The binder covered a patch of a Prevotellaceae DUF4105 domain-containing protein where strands, neighbouring helices and loops presented a mix of hydrophobic and charged side chains. All structures and effects described here were predicted, and none came from measurement.

Target sequence: MKKIKYILFALLLTAATGASAKRIQPAHVYMFGFSASFQDSIIYITDIQDVRGAWMDSKTKFLEGRDHYSYQLKEYFADSLQLQQRVCMTFFATSKKKAERKKEKLLSKYIDKKKKLIYDIRRVSIQDFKFEPVNMSPEQ

Starting design, a helical minibinder of 71 residues: GPNYNFSPEEIEAMEILLMLYLDYGMDADELRAFIKAVKDPKKRRILRRALRFLIRNGFIEGDPDAGDDDD

Folding the sequences together gives this model.
Amino acid sequence: MKKIKYILFALLLTAATGASAKRIQPAHVYMFGFSASFQDSIIYITDIQDVRGAWMDSKTKFLEGRDHYSYQLKEYFADSLQLQQRVCMTFFATSKKKAERKKEKLLSKYIDKKKKLIYDIRRVSIQDFKFEPVNMSPEQ
Amino acid sequence: GPNYNFSPEEIEAMEILLMLYLDYGMDADELRAFIKAVKDPKKRRILRRALRFLIRNGFIEGDPDAGDDDD
């Protein structure tokens, strides 16, 4: 089952056709951030946040500006915690339940009871870091 | 300790592989197949090195020595 190959292949076909996709603004985009570093054994995971005002591609359902949300998290570590060069990624879903399942699945990979590496899993609360919606509204 | 000063391209490669692993559920064999399909030889080499590093350091489950070392 090679689901990701089909997604990548579909993206290539879409680019080849030049199809124009419209942005949509769902009522809710539930996001959480993940961060790791190759210089420590700490993994940061944010709370799941209900981000109002986020935009998605209407066809692919990809989050518009996903890299920009990851950059917000990267800036938080650099500016507030003085932690440079962290890997930062943003996960999302339009259903809170799906976002929770993504977060649980991700955590299960790093809470592993195996002895080789023990990660220090740290929560970043919404009080410490909050995603701000990236404005992708269609303008003139 | 070891030198982990990675170029921007290497960091990007690690982020791509982790996204495929964590968000899209690809295992190490599927990630190797993805890398083989990348047409740019320089990007393929960077991705291959990034995957090996991520497996060796426990970020991705797999055998770090299972892939071919073409370079």

Each variant was made from, and compared with, the best design so far, called the working design.

## Variant 1: A33K

A33K left predicted affinity about the same and was not kept. Neither alanine nor lysine at this position in binder helix 2 made steady contact with the target, which probably explains the indifference.

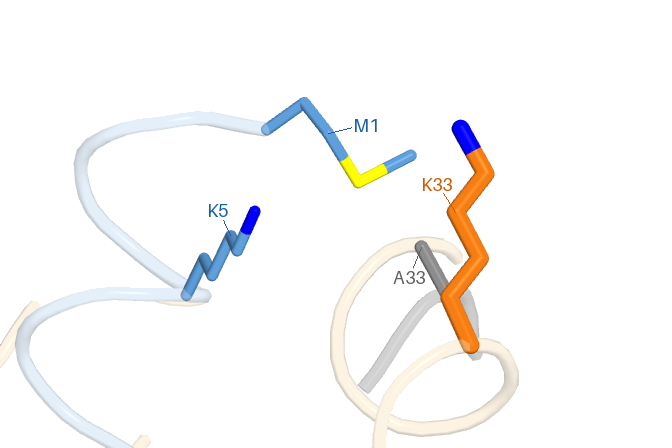
A33K near target Met1 and Lys5, with the old side chain gray, the new one orange and target residues blue. The close-ups each come from a single predicted structure, whose polar contacts are dashed; the text follows the consensus of the predictions, so the two can differ.

## Variant 2: E15P

E15P came out far behind in the prediction. Glu15, in binder helix 1, had formed a salt bridge with target Lys74 and rested against target Val87. The variant could not be placed reliably. Proline removes the charge and tends to disrupt helices, so either effect could have contributed.

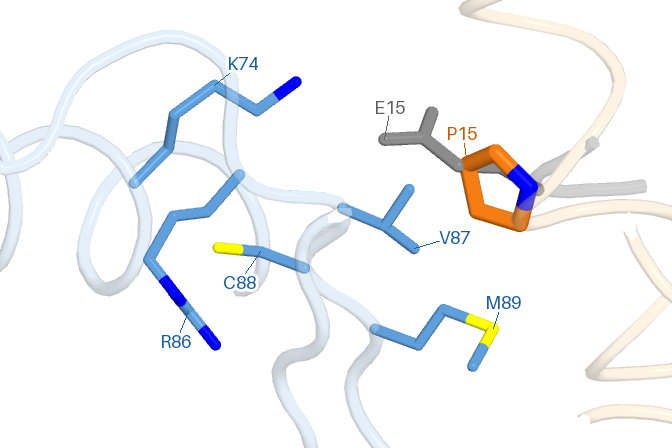
E15P laid onto the earlier design's pose, with target Lys74 and Val87.

## Variant 3: N57K

With N57K, predicted affinity increased, and this became the working design. In binder helix 3, lysine preserved the backbone hydrogen bond that asparagine had made to target Tyr119 and added contact with target Phe38. Its long aliphatic stem may suit that ring. Elsewhere, binder Tyr4 and Asn5 gained hydrogen bonds to target Gln39 and Gln85, respectively.

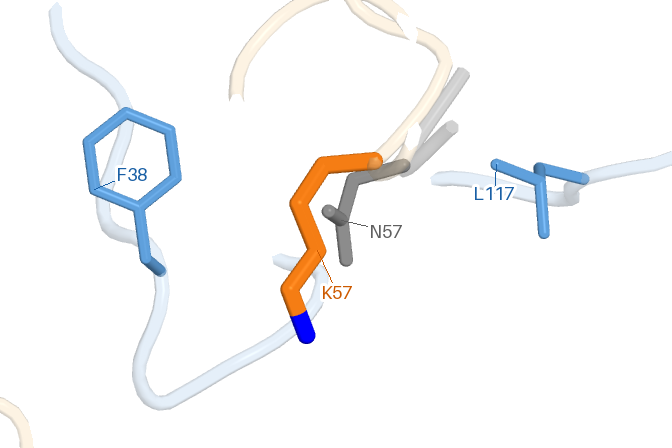
N57K with target Phe38 and Leu117.

## Variant 4: E15W

E15W was far inferior by the score. Tryptophan retained glutamate's hydrogen bond to the backbone of target Cys88 and touched target Met89, but gave up the contacts with target Lys74 and Val87. Extra bulk apparently could not replace a salt bridge.

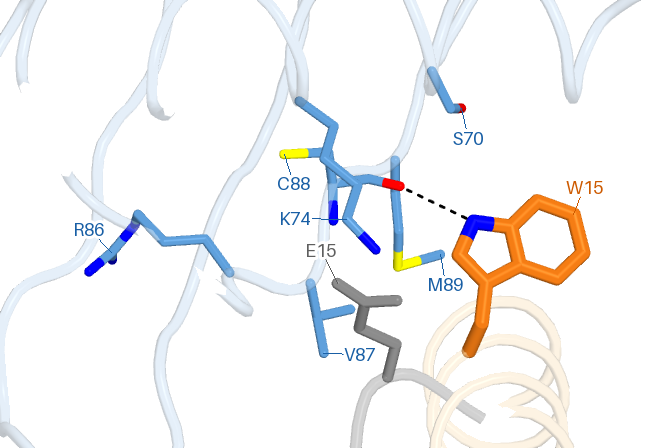
E15W among target Lys74, Val87, Cys88 and Met89.

## Variant 5: D23V

Predicted affinity decreased with D23V. Asp23, in binder helix 1, had paired with target Arg66 and Lys102 while touching target Phe91. Valine kept only the ring contact, suggesting that the two salt bridges were useful.

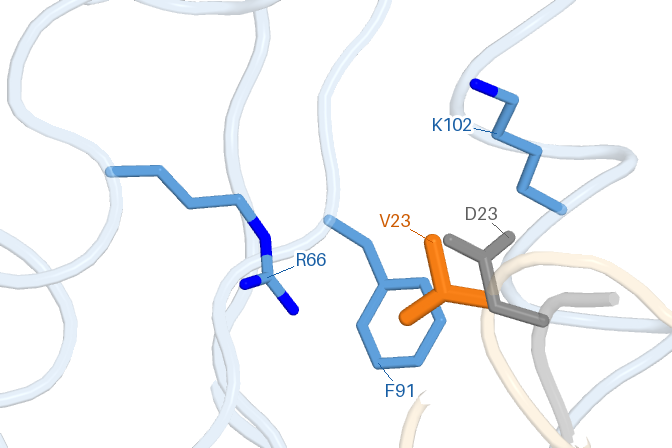
D23V with target Arg66, Phe91 and Lys102.

## Variant 6: E15D

E15D was expected to hurt greatly. No dependable bound arrangement emerged, so the new contacts were unknown. Aspartate has the same charge as glutamate but is one methylene shorter, and it may have been unable to reach target Lys74 and Cys88.

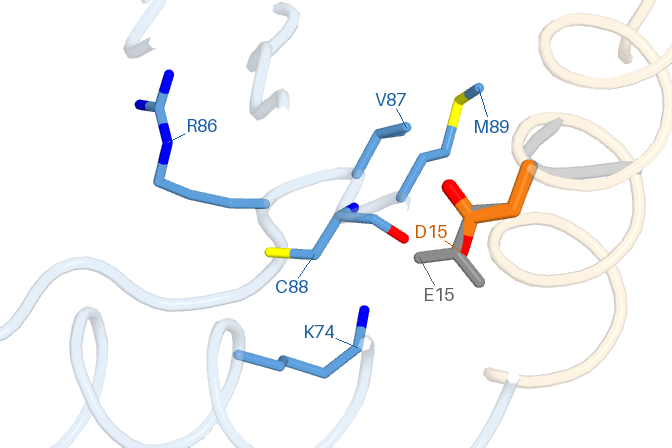
E15D overlaid on the earlier design's pose, with target Lys74 and Cys88.

## Variant 7: L22K

For L22K, predicted affinity was much lower. Leu22, in binder helix 1, had nestled among target Phe34, Phe91, Leu106, Lys109 and Tyr110. The variant's placement was uncertain, but burying a charge in this largely hydrophobic pocket would probably be costly.

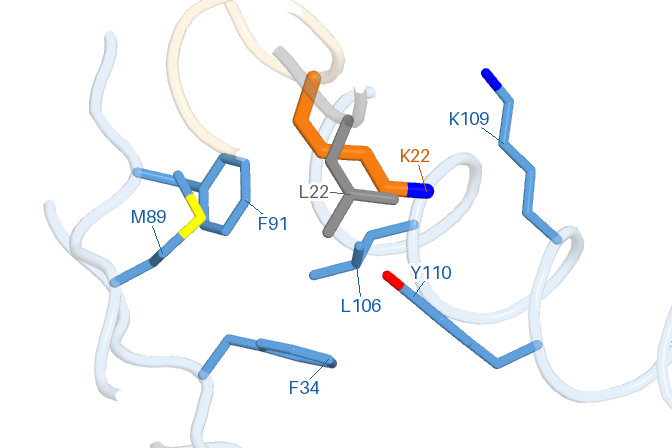
L22K among target Phe34, Phe91, Leu106 and Tyr110.

## Variant 8: F34L/F59W

F34L/F59W came out ahead in the prediction, and both substitutions were carried forward. In binder helix 2, Leu34 reached target Tyr6 and Phe9, whereas phenylalanine had lacked a steady partner.

In a binder loop, Phe59 had contacted target Ala36, Phe38, Ile43, Tyr110 and Tyr119. Tryptophan lay against target Ala36, Ser37, Phe38 and Val87 and hydrogen-bonded to target Tyr119. Its broader ring and donor nitrogen may suit this site, but neither substitution was tested alone.

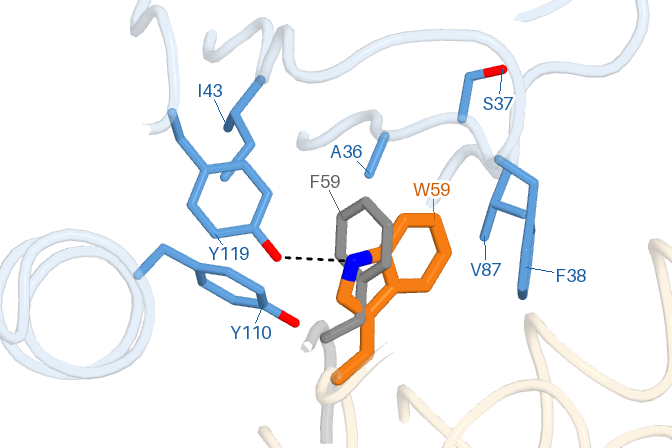
F59W with target Ala36, Ser37, Phe38, Val87 and Tyr119.

## Variant 9: D23E

D23E was about level by the score and was not adopted. Glutamate preserved both salt bridges, to target Arg66 and Lys102, and the contact with target Phe91. Taken with D23V, this suggested that charge mattered more than length here.

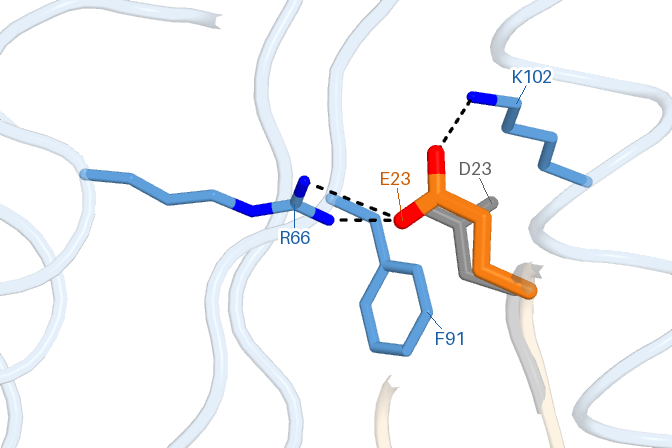
D23E with target Arg66, Phe91 and Lys102.

## Variant 10: E15Q

E15Q sharply decreased predicted affinity. Glutamine still hydrogen-bonded to the backbone of target Cys88, but lost the salt bridge to target Lys74 and the packing along the adjacent strand. Because glutamine is nearly the size of glutamate, this was the clearest sign that the position needed its charge.

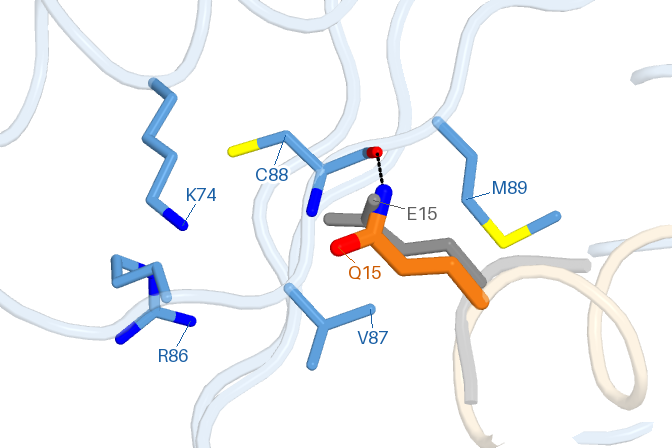
E15Q with target Lys74, Val87, Cys88 and Met89.

## Variant 11: E12K/E30I

The pair E12K/E30I came out far behind in the prediction. Position 12 in binder helix 1, previously without a steady partner, gained a salt bridge to target Asp67, while position 30 in helix 2 lost a glancing contact with target Lys2. Binder Met14, Glu15 and Ile16 each lost a packing contact. Those losses may have outweighed the new bridge, though neither substitution could be singled out.

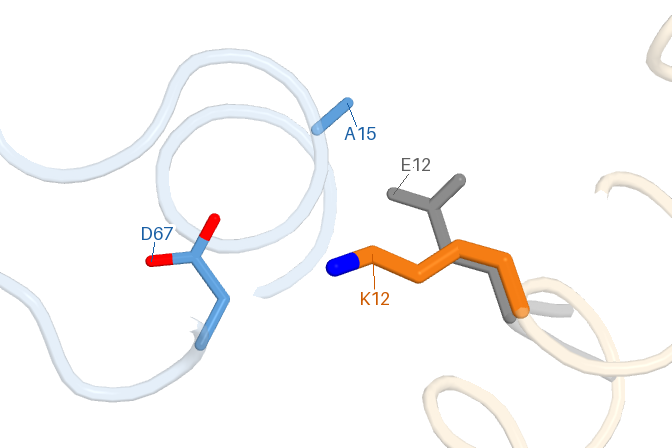
E12K with target Ala15 and Asp67.

## Variant 12: L18Y

By the score, L18Y was greatly inferior. Leu18, in binder helix 1, had leaned on target Met89, and the variant gave no trustworthy pose. A larger, rigid ring with a polar tip may not have fitted against that strand.

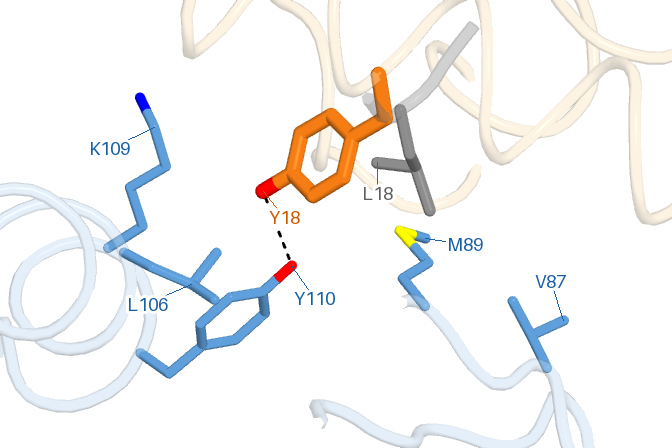
L18Y with target Val87, Met89, Leu106 and Tyr110.

## Variant 13: M19F/K43W

M19F/K43W had much lower predicted affinity. In binder helix 1, Met19 had touched target Leu8, Leu12 and Arg66; phenylalanine touched target Leu12, Phe62 and Phe92. In binder helix 3, Trp43 replaced lysine's hydrogen bond to the backbone of target Leu13 with packing. Binder Tyr4 and Phe6 also lost backbone hydrogen bonds. The added bulk may have displaced the binder, but each substitution's share was unresolved.

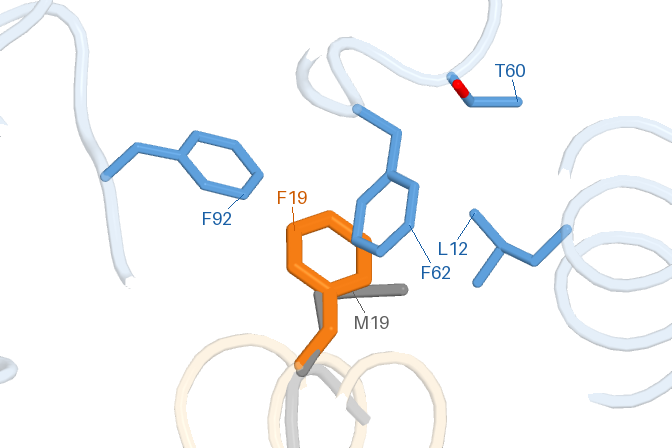
M19F with target Leu12, Phe62 and Phe92, the old binder laid onto the new pose.

## Variant 14: F53L

F53L was expected to help and joined the working design. Both side chains, in binder helix 3, rested on target Phe38, so the contacts did not explain the gain.

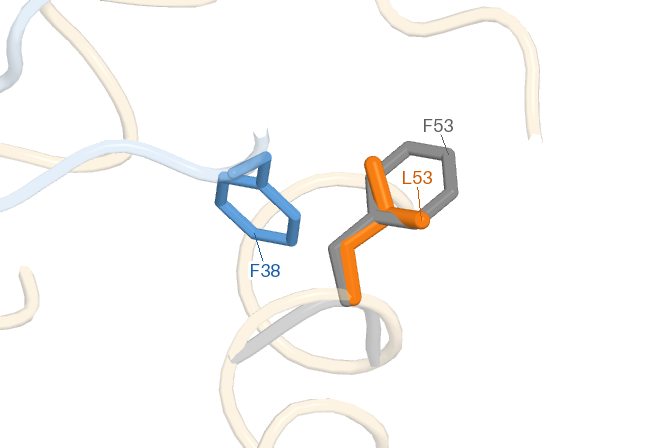
F53L beside target Phe38.

## Variant 15: K43E

K43E was superior by the score and was kept. Binder Lys43 had hydrogen-bonded to the backbone of target Leu13, whereas glutamate lay against target Ile4. The pose shifted: binder Ile16, Tyr21 and Leu22 gained contacts with target Ile4, Tyr110 and Phe34, respectively, while some packing on target Phe9 and Leu12 disappeared. Glutamate formed no salt bridge, so the benefit may have come from this repositioning.

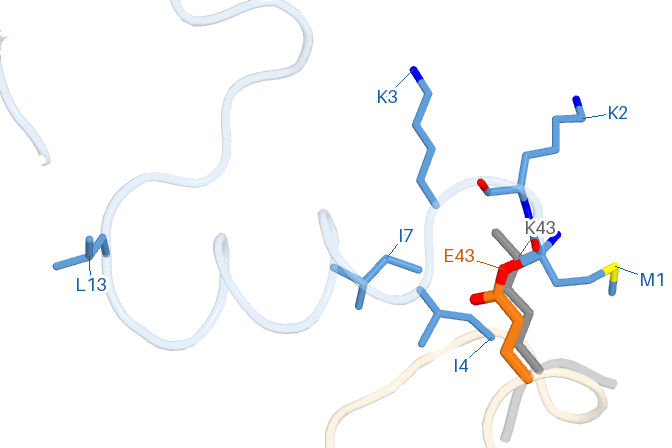
K43E with target Ile4, Ile7 and Leu13.

## Variant 16: M19E

M19E came out behind in the prediction and was set aside. Glutamate retained methionine's contacts with target Phe9 and Arg66 and added salt bridges to target Lys5 and Arg66. However, binder Tyr21 and Leu22 lost contact with target Tyr110 and Phe34, respectively. The new ion pairs perhaps failed to repay the lost packing and the cost of stripping water from a carboxylate.

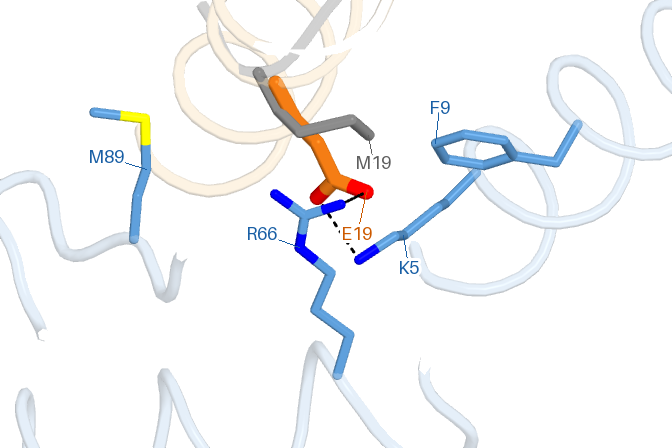
M19E with target Lys5, Phe9 and Arg66.

## What the predictions favored

The best design carried F34L/K43E/F53L/N57K/F59W and had far higher predicted affinity than the start.

Its sequence: GPNYNFSPEEIEAMEILLMLYLDYGMDADELRALIKAVKDPKERRILRRALRLLIRKGWIEGDPDAGDDDD

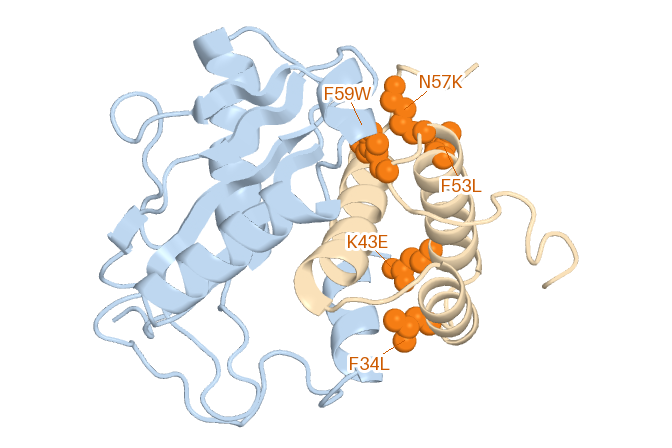
The whole final complex, with the target pale blue, the binder pale orange and side chains that differ from the start as orange spheres.

The predictions favored an interface built on binder helix 1. Position 15 called for glutamate, apparently for both its charge and its reach toward target Lys74. Position 23 accepted either acid opposite target Arg66 and Lys102. Leucine suited binder position 18, against target Met89, and position 22, in the pocket lined by target Phe34, Phe91, Leu106 and Tyr110.

Around target Phe38, the favored binder residues were Leu53, Lys57 and Trp59, the last tested only together with Leu34. Facing the target's N-terminal helix, glutamate was preferred to lysine at binder position 43, and methionine to glutamate at 19.

The predictions argued against replacing binder Glu15, removing the charge at 23, burying lysine at 22 or putting tyrosine at 18. They also disfavored E12K/E30I and M19F/K43W as pairs. Variants that added salt bridges while losing helix 1 packing fell behind, so a new ion pair alone was a poor guide to predicted affinity.